# Substitutions in an antibody Fv modelled against a STAS/SEC14 domain-containing protein

The target is a STAS/SEC14 domain-containing protein from Myxococcota, possibly a single domain of it.

Target sequence: MQHLSQNCFPVGLGEPREIDLPSPTSRMQPPEDPRFRIEHEHGYVEVRELAPGVFVTRYYGTAPVSVVDPITEHFDQRIGEGHRICMGIDATDLAFFEAEFRRRWTDWMRNNKAQLDDVHLLFSSRLVMMGAALVNATIGPKIKSFAVRDEFEAAMQAAIDSRSGA

Starting Fv, numbered sequentially along each chain: VH: QVQLVQSGAEVKKPGASVKLSCKASGFALGDSTISWVRQAPGQGLEWMGEILALLDLTNYAQKFQGRVTITADTSTSTAYMELSSLRSEDTAVYYCARMPTGWIKKRGRGEDDNEYSWGQGTLVTVSS VL: DIQMTQSPSSLSASVGDKVTITCHASQGISMRLAWYQQKPGKAPKPLIYAVDNLQSGVPSRFSGGGSGADYTLTISSLQPEDFATYYCQQDFGLEITFGQGTKVEIK

Predicted structure:
């Protein structure tokens, strides 16, 4: 698991608007926690696998295109092992994303549509919701959006439960 | 202080088009969603669509899809709305409005990101 | 799209009365609700965003509440300047929609 590495984050985006960045929550993690973090100049994304092929990506600050490939490489590995992907996106602390970030994810989703269950999005920003709507317009309705954390978590739990029954 | 100043009243014939302007001051045009909302005489508010210039995104109400075009020129801080194929039922006051892009939090407000602001309205009359 | 139904459509009240207006969404809207005040010949004036957050300069006699699909605007002690039409608005859906309005008239 990679965290705090400044070398993983290309700087390619102009200054975003000032936002409230969440304080990092520090806690002791078990040595075999199946999560990793990609840090960059204006935030980070934390990726956690909750069940085989069931992931949550959690964004803080901005979302540059540079974080996409490291994440999709993990998804591609699970697909190669015969798993379907269900991705939850926790964007409640996401202030901004690059247009190329959205385009690269759109391309990956289109290319892997047969192996992809619905994407679940927890948003607080209408900017994020409008970005998801553009993805859905491009590749068909794939992203299901939530504004309440408990509803998002219930959807993710249902995805976990369906894998246990499979 | 956020202000939105709209172009003047228009009188049009059925079948024509109208293009209204909305000049913004006190905020960067690309940092906000600009919506267009209309109100027919004696009626309620009807949202027509929005633009977020920062992401080059437009989003239109289904009712107006194909007739409405919303654009922005960040160099002049002006948003535009064009409505084509006008009919008598398009007679209304047309408002532009700044709506926040999504950070609805009480704490840690920066500039007025949670502030809504409306233009003064532009009357468009469609009559033969 | 998400339909917003206000109740009542109109009401008569006296200065000093407590006024409550309800707004029902055709589905849950996850607290993404705003309230506006509009006087004749004027643009709508924003009052409340995200259910219960007062816009700058709005008097504390205005308050909002609710969750899920059902929301309220309350004016605790009606003042002469509060006679107006009030609209709720949701922005949870891709299409923004307004309630039909509630006209508050002097009794």
């Amino acid at each position: 698991m990679q965290h705090l590495s400044q070398n993983c984050f290309p700087v390619g985006l102009g200054e975003p608007r000032e936002i409230d960045l969440p304080s990092p929550t520090s806690r002791m993690q078990p040595p075999e926690d199946p999560r990793f973090r990609i840090e960059h100049e204006h935030g980070y994304v934390e990726v956690r696998e909750l069940a085989p092929g069931v992931f949550v990506t959690r964004y803080y600050g901005t979302a540059p295109v540079s974080v996409v490939d490291p994440i999709t490489e993990h998804f591609d590995q699970r697909i190669g092992e015969g798993h379907r992907i269900c991705m939850g996106i926790d964007a409640t602390d996401l202030a901004f994303f690059e247009a190329e970030f959205r385009r690269r994810w759109t391309d990956w989703m289109r290319n892997n549509k047969a192996q992809l269950d619905d994407v679940h999005l927890l948003f607080s920003s209408r900017l994020v919701m409008m970005g998801a709507a553009l993805v859905n317009a491009t590749i068909g309705p794939k992203i299901k959006s939530f504004a309440v954390r408990d509803e998002f978590e219930a959807a993710m739990q249902a995805a976990i439960d369906s894998r246990s029954g499979a | 202080q956020v202000q939105l100043v709209q172009s003047g009243a228009e009188v049009k014939k059925p079948g024509a088009s109208v293009k209204l302007s909305c000049k913004a001051s006190g905020f960067a045009l690309g940092d906000s969603t600009i919506s267009w909302v209309r109100q027919a005489p004696g009626q309620g508010l009807e949202w027509m669509g929005e633009i977020l210039a920062l992401l080059d995104l437009t989003n239109y109400a289904q009712k107006f899809q194909g007739r409405v075009t919303i654009t922005a020129d960040t160099s002049t801080s002006t948003a535009y709305m064009e409505l084509s194929s006008l009919r008598s039922e398009d007679t209304a006051v047309y408002y532009c409005a700044r709506m926040p892009t999504g950070w609805i939090k009480k704490r840690g407000r920066g500039e007025d990101d949670n502030e809504y602001s409306w233009g003064q309205g532009t009357l468009v009359t469609v009559s033969s | 799209d998400i339909q917003m139904t206000q109740s009542p459509s109109s009401l008569s009240a006296s200065v000093g009365d407590k006024v409550t207006i309800t707004c029902h969404a055709s589905q849950g809207i996850s607290m993404r609700l705003a309230w506006y005040q509009q006087k004749p010949g004027k643009a709508p004036k924003p009052l409340i965003y995200a259910v219960d957050n007062l816009q700058s300069g709005v008097p504390s006699r205005f308050s909002g509440g609710g969750s899920g699909a059902d929301y309220t605007l309350t004016i605790s002690s009606l003042q002469p300047e509060d006679f107006a039409t009030y609209y709720c608005q949701q922005d949870f859906g891709l299409e923004i929609t307004f309630g039909q309005g509630t006209k508050v008239e002097i009794k």

All structures and outcomes described here are computational predictions, and none has been measured.

## 1. VH D31P with VL D91N, F92Y and L94I

VH D31, in CDR-H1, has no stable target contact. In CDR-L3, the VL D91 and L94 backbones hydrogen-bond to target R126, L94 also meets target A133, and F92 lies against target F123 and A147. With these substitutions in place, predicted binding is about the same, so the starting design remains the running best.

The pose shifts: VL Y92 keeps only target A147, VL I94 trades target A133 for M129, and VH P31 stays free. Both hydrogen bonds survive, plausibly because they use the backbone.

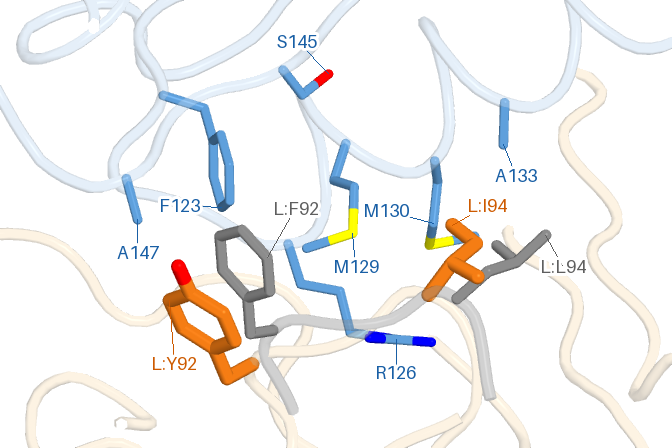
VL L94I and F92Y near target F123, R126, M129, A133 and A147, with old side chains gray, new ones orange and target residues blue. Here and below, any dashes link polar atoms that lie close in one sampled model; the text follows the consensus of the predictions, so the two can differ.

## 2. VH D31N, L55V and W103Y with VL D91E

VH L55, in CDR-H2, contacts target F96, F97 and L127, and VH W103, in CDR-H3, rests on target A95. VH D31 is free, and VL D91 bonds to target R126. Given these substitutions, the model expects essentially unaltered binding.

In a shifted pose, VH V55 and VL E91 preserve their predecessors' contacts, which may explain the tolerance. VH N31 grazes target P10 and V11, while VH Y103 loses steady contact.

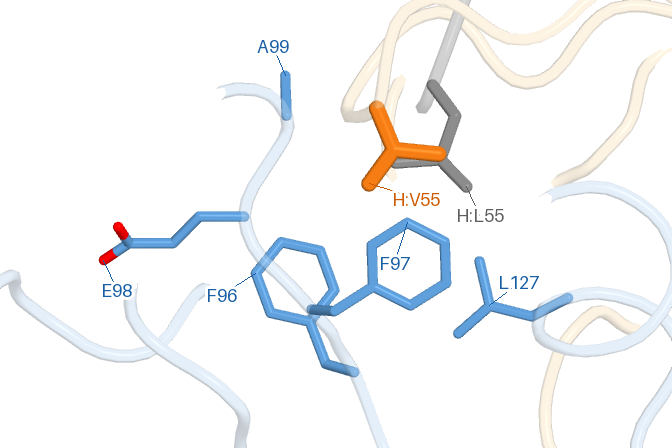
VH L55V beside target F96, F97 and L127.

## 3. VL D91K

This substitution reverses the charge of a residue whose backbone bonds to target R126. The resulting form is predicted to perform on a par with the running best.

The bond persists despite a shift in pose, suggesting that side-chain charge matters little here. VH T101 gains target L127, and VL F92 loses target F123.

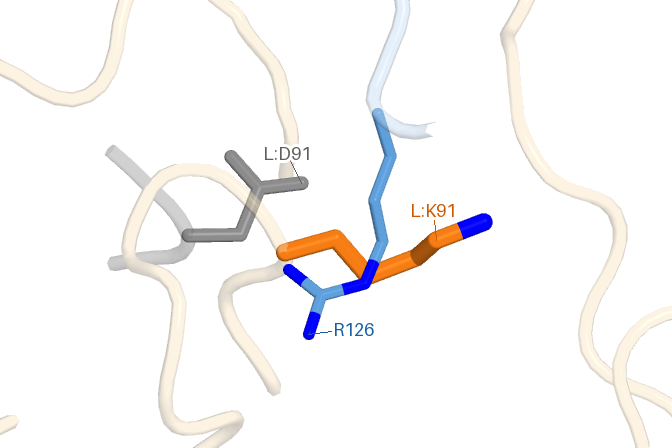
VL D91K beside target R126.

## 4. VH T101G and W103V with VL I96W

The VH T101 backbone hydrogen-bonds to target S125, VH W103 contacts target A95, and VL I96 lies against target R126. Were the binder to take on these substitutions, the predicted result would be weaker binding.

No reliable pose emerges. A looser, less bulky CDR-H3 or crowding by tryptophan near target R126 could each be responsible.

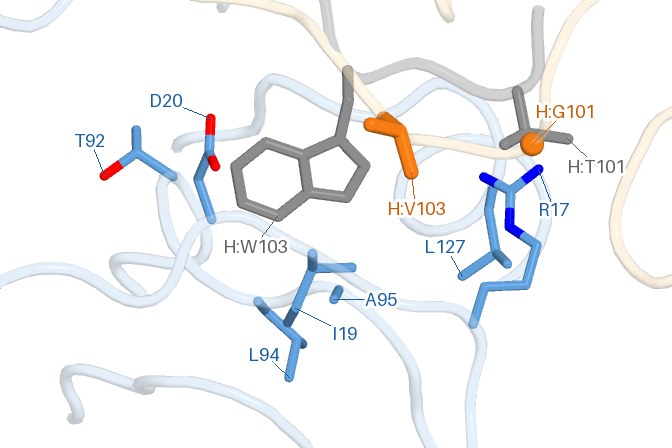
VH W103V and T101G near target L94, A95 and L127, with the variant overlaid on the earlier design's pose.

## 5. VL L94F

VL L94 bonds to target R126 through its backbone and contacts target A133. With phenylalanine in place, predicted binding stays about level.

VL F94 keeps both interactions and adds target M129 and A132. As the pose shifts, VH T33 reaches target M130, VH L57 reaches target R102, and VH D56 forms a salt bridge with target R103, while VH L52 loses target L127. The helical surface appears to accommodate a ring, but the added contacts bring no clear benefit.

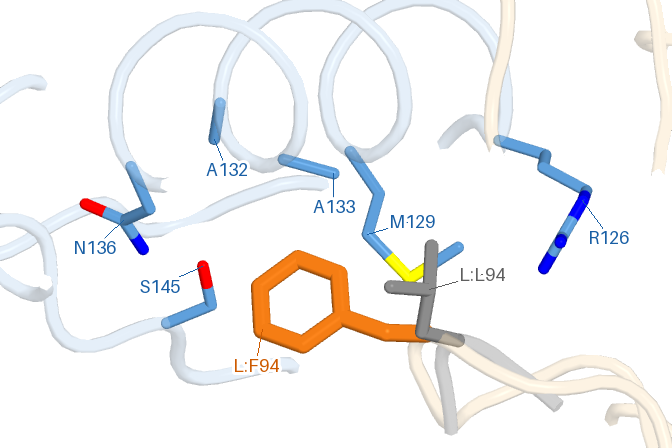
VL L94F near target R126, M129, A132 and A133.

## 6. VH L57N with VL S30G and D91S

VH L57, in CDR-H2, contacts target M130. VL S30, in CDR-L1, meets target A147, and VL D91 bonds to target R126. Given these substitutions, the model expects diminished binding.

The variant cannot be placed with confidence. A polar amide may suit the target's methionine poorly, although the VL changes could also contribute.

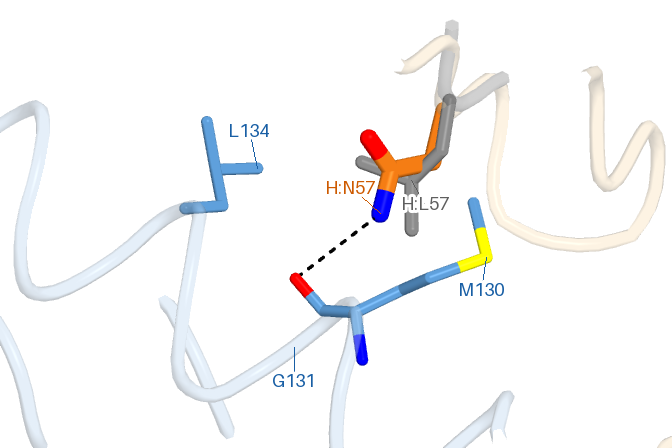
VH L57N near target M130, G131 and L134.

## 7. VH D113E

VH D113, in CDR-H3, makes no lasting target contact. The glutamate form is predicted to match the running best.

VH E113 also stays unengaged, as might be expected of a conservative change outside the interface. Elsewhere, VH W103 picks up target F96.

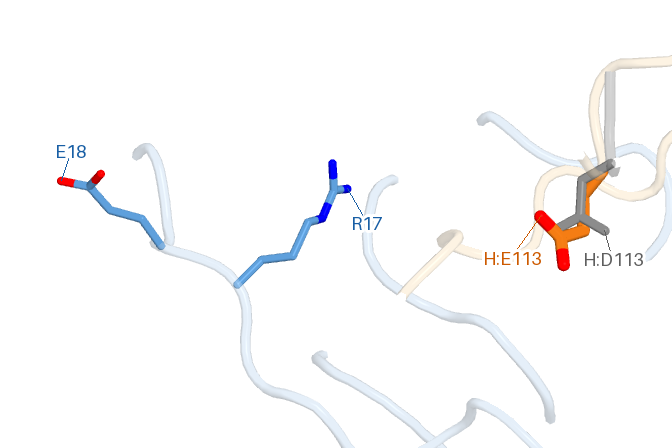
VH D113E with target R17 and E18.

## 8. VH R109F

VH R109 is another CDR-H3 residue without a steady partner. Were the binder to take on phenylalanine here, predicted binding would hardly change.

The pose shifts and the ring settles against target T62 and F96. The contacts do not explain why this added packing yields no gain.

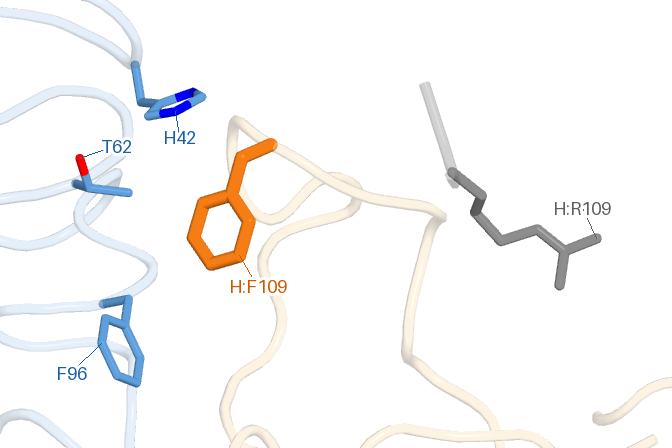
VH R109F near target H42, T62 and F96, with the old binder overlaid on the new pose.

## 9. VH D31G, L55Y and D113S with VL L94N

VH D31 and D113 are free, whereas VH L55 contacts target F96, F97 and L127, and VL L94 engages target R126 and A133. With these substitutions in place, the binder is predicted to bind less well.

The pose is too uncertain to assign contacts. Replacing interface leucines with a bulky tyrosine and a polar asparagine may disrupt nonpolar packing, but neither effect is isolated.

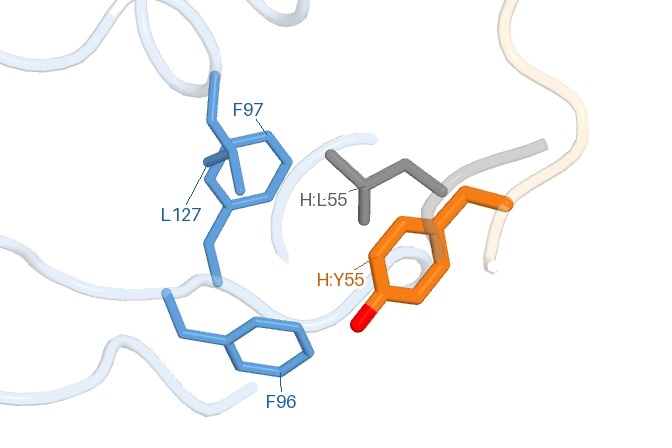
VH L55Y near target F96, F97 and L127, with the variant overlaid on the earlier design's pose.

## 10. VH G108P

VH G108, in CDR-H3, has no consistent target contact. Given proline here, the model expects much the same binding.

VH P108 meets target H42 in a shifted pose. The loop appears to tolerate a stiffer backbone without profiting from it.

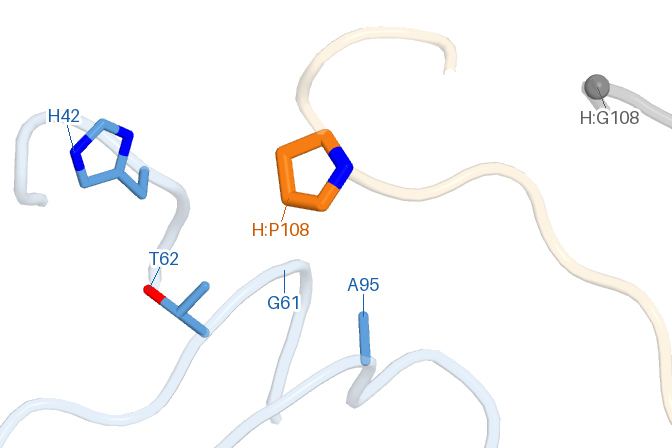
VH G108P near target H42, with the old binder overlaid on the new pose.

## 11. VH T33I

VH T33, in CDR-H1, has no steady contact in the running best. The isoleucine form is predicted to perform far better and becomes the running best.

VH I33 lies against target R126 and M130. Exchanging a hydroxyl for a larger hydrocarbon group probably fills space against this helix, where even arginine offers a nonpolar stem. VH D31 gains target F96, while VH L55 loses target L127 and VL F92 loses target F123.

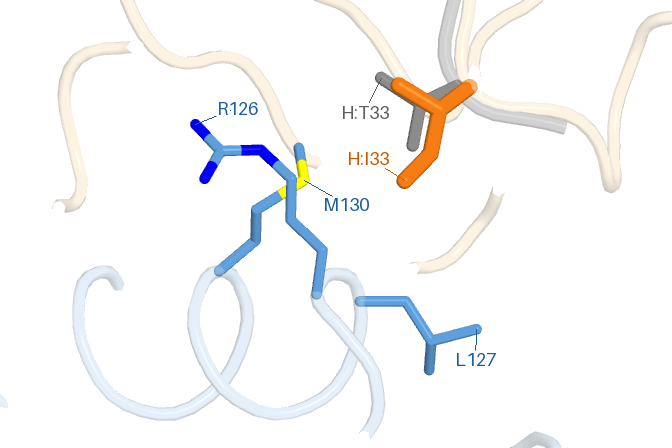
VH T33I near target R126, L127 and M130, with the old binder overlaid on the new pose.

## 12. VH L52F, G108P and R109D

VH L52, in CDR-H2, now contacts target F96 and L127, while VH G108 and R109 are free. Were the binder to take on these substitutions, predicted binding would improve, and all are carried forward.

VH F52 keeps the same partners, and VH P108 and D109 remain unengaged. VH D31 loses target F96, and VH I33 loses target M130. The ring may fill the space between the target's loop and helix more fully, though altered CDR-H3 stiffness or charge could also help.

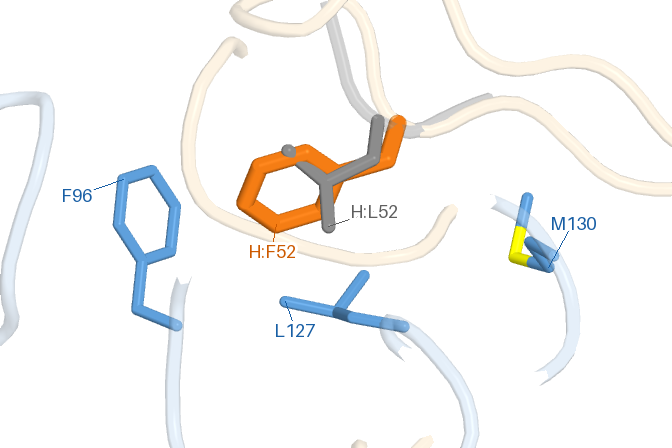
VH L52F near target F96, L127 and M130.

## 13. VH L57V and K106R with VL L94P

VH L57 contacts target M130 and L134, and VH K106, in CDR-H3, is free. VL L94 bonds to target R126 and meets target M129 and A133. With these substitutions in place, predicted binding is far worse, and the running best stands.

In a shifted pose, VH V57 loses target L134 and VL P94 retains only its hydrogen bond. VH R106 forms a salt bridge with target D93 but approaches the like-charged target R17. Reduced helix coverage and repulsion plausibly outweigh the new bridge.

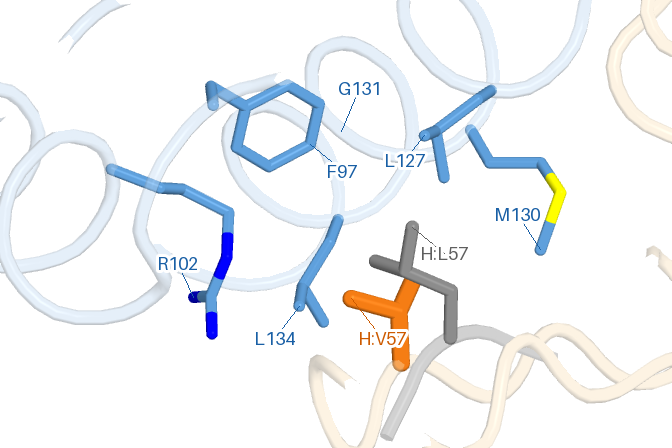
VH L57V near target M130, G131 and L134.

## 14. VL I96A

VL I96, in CDR-L3, lies against target R126. Given alanine here, the model expects weaker binding.

VL A96 only grazes the arginine, and the binder adopts a different pose. Isoleucine probably supports this side chain in a way that a methyl group cannot.

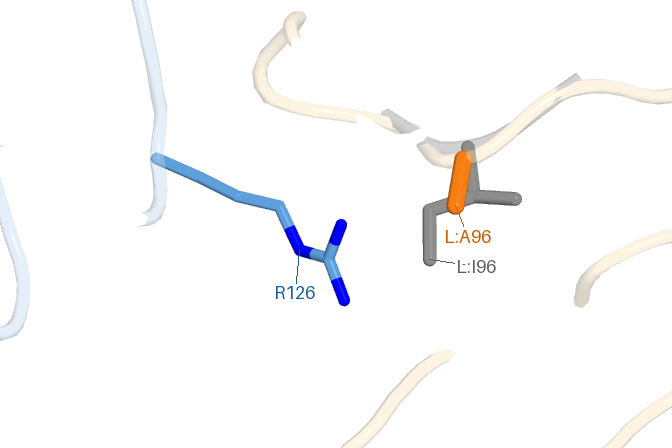
VL I96A beside target R126, with the old binder overlaid on the new pose.

## 15. VH F52L, L55F and N59D

In CDR-H2, VH F52 contacts target F96 and L127, VH L55 spans target F96 through A99, and VH N59 brushes target R126 and M130. The substituted form is predicted to perform far worse than the running best.

The pose shifts, VH L52 and F55 both lose target F96, and VH D59 has no steady partner. Uncovering F96 may be costly, even though VH I33 regains target M130 and the VH T101 backbone bonds to target S125.

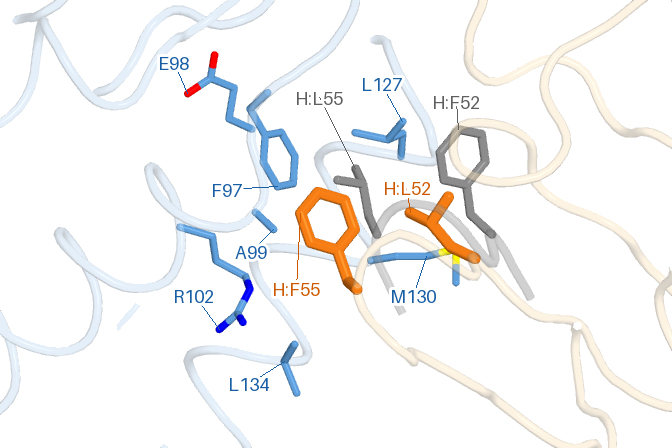
VH L55F and F52L near target F97, E98, A99 and L127.

## 16. VH D31E, L55F, L57E and R107L

VH D31 and R107 are free, VH L55 spans target F96 through A99, and VH L57 covers target M130 and L134. Were the binder to take on these substitutions, the predicted result would be a large loss of binding.

The pose shifts, and VH F52 and F55 lose target F96, which VH L107 now touches. VH E57 loses target M130, VH E31 stays free, and the backbone bond between VH T101 and target R126 disappears. A ring at VH 55 may displace CDR-H2, while a carboxylate at VH 57 probably suits the nonpolar helix poorly.

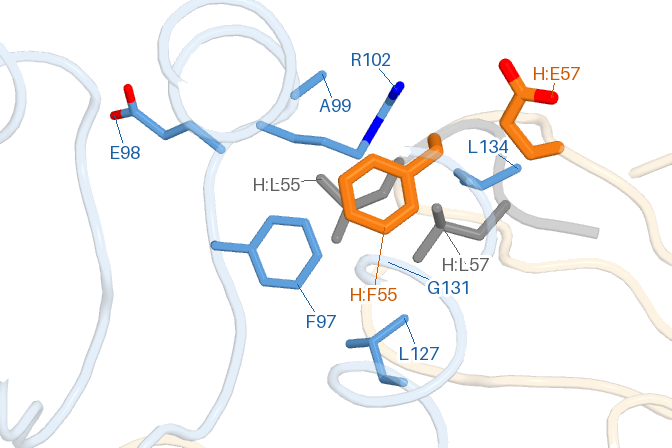
VH L55F and L57E near target F97, A99, L127 and L134.

## 17. VH D31N, D56E, W103F and K105R

VH D31 is free, and VH D56, in CDR-H2, skims target L134. VH W103 contacts target D93, A95 and S125, and VH K105 forms a salt bridge with target D93. With these substitutions in place, the binder is predicted to bind better, and all are kept.

VH N31 meets target C8, VH E56 forms a salt bridge with target R103, and VH F103 adds target L94. VH R105 loses the bridge to target D93, and VH L55 loses target A99. The longer acid and more compact ring may fit better, but their contributions cannot be separated.

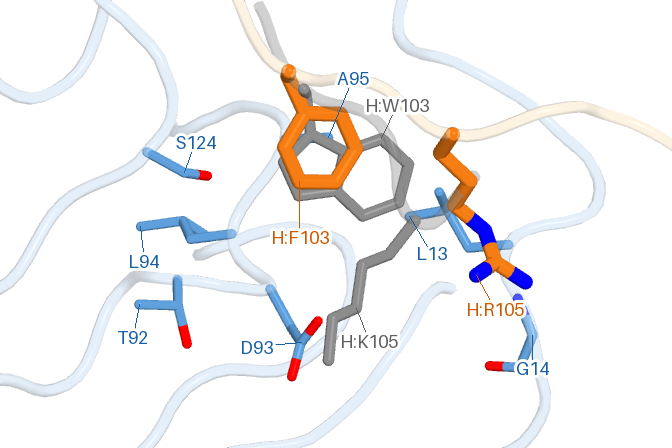
VH W103F and K105R near target D93, L94 and A95.

## Final design

Variant 17 is the best overall, with a confidently modelled interface and far better predicted binding than the start. It carries VH D31N, T33I, L52F, D56E, W103F, K105R, G108P and R109D, with VL unchanged.

Final sequence: VH: QVQLVQSGAEVKKPGASVKLSCKASGFALGNSIISWVRQAPGQGLEWMGEIFALLELTNYAQKFQGRVTITADTSTSTAYMELSSLRSEDTAVYYCARMPTGFIRKRPDGEDDNEYSWGQGTLVTVSS VL: DIQMTQSPSSLSASVGDKVTITCHASQGISMRLAWYQQKPGKAPKPLIYAVDNLQSGVPSRFSGGGSGADYTLTISSLQPEDFATYYCQQDFGLEITFGQGTKVEIK

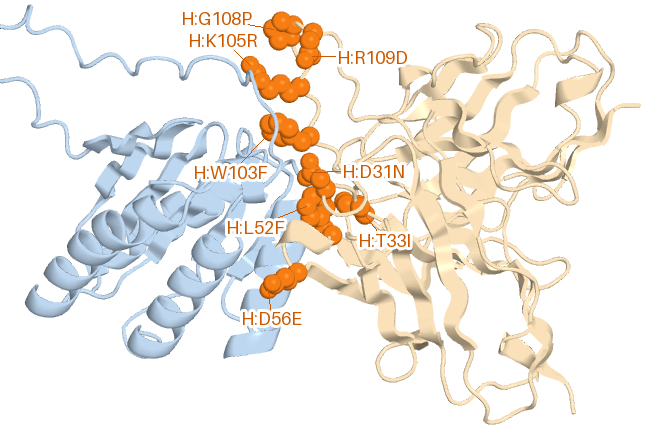
The final complex, with the target pale blue, the binder pale orange and side chains that differ from the start as orange spheres.

## What the target wants from a binder

The predictions favor enclosing target R126 with a salt bridge from VH E50, backbone hydrogen bonds from VH T101 and VL D91, G93 and L94, and aliphatic packing from VH I33 and VL I96. Isoleucine at VH 33 is the only gain traced to a single substitution, whereas the side chain at VL 91 can vary in charge.

They also favor nonpolar coverage of the target's helix and neighboring loop: VH F52 on F96 and L127, VH L55 on F96 and F97, VH L57 on M130 and L134, and a sizeable hydrophobic residue at VL 94 near M129 and A133. VH F103 against target D93 through A95 and VH E56 opposite target R103 are supported only in combination.

The predictions argue against trimming VL I96 to alanine. Less firmly, because these changes came in groups, they disfavor aromatics at VH 55, shorter or polar residues at VH 57, and asparagine or proline at VL 94. Extra peripheral contacts from VH 108 or 109 alone bring no predicted benefit.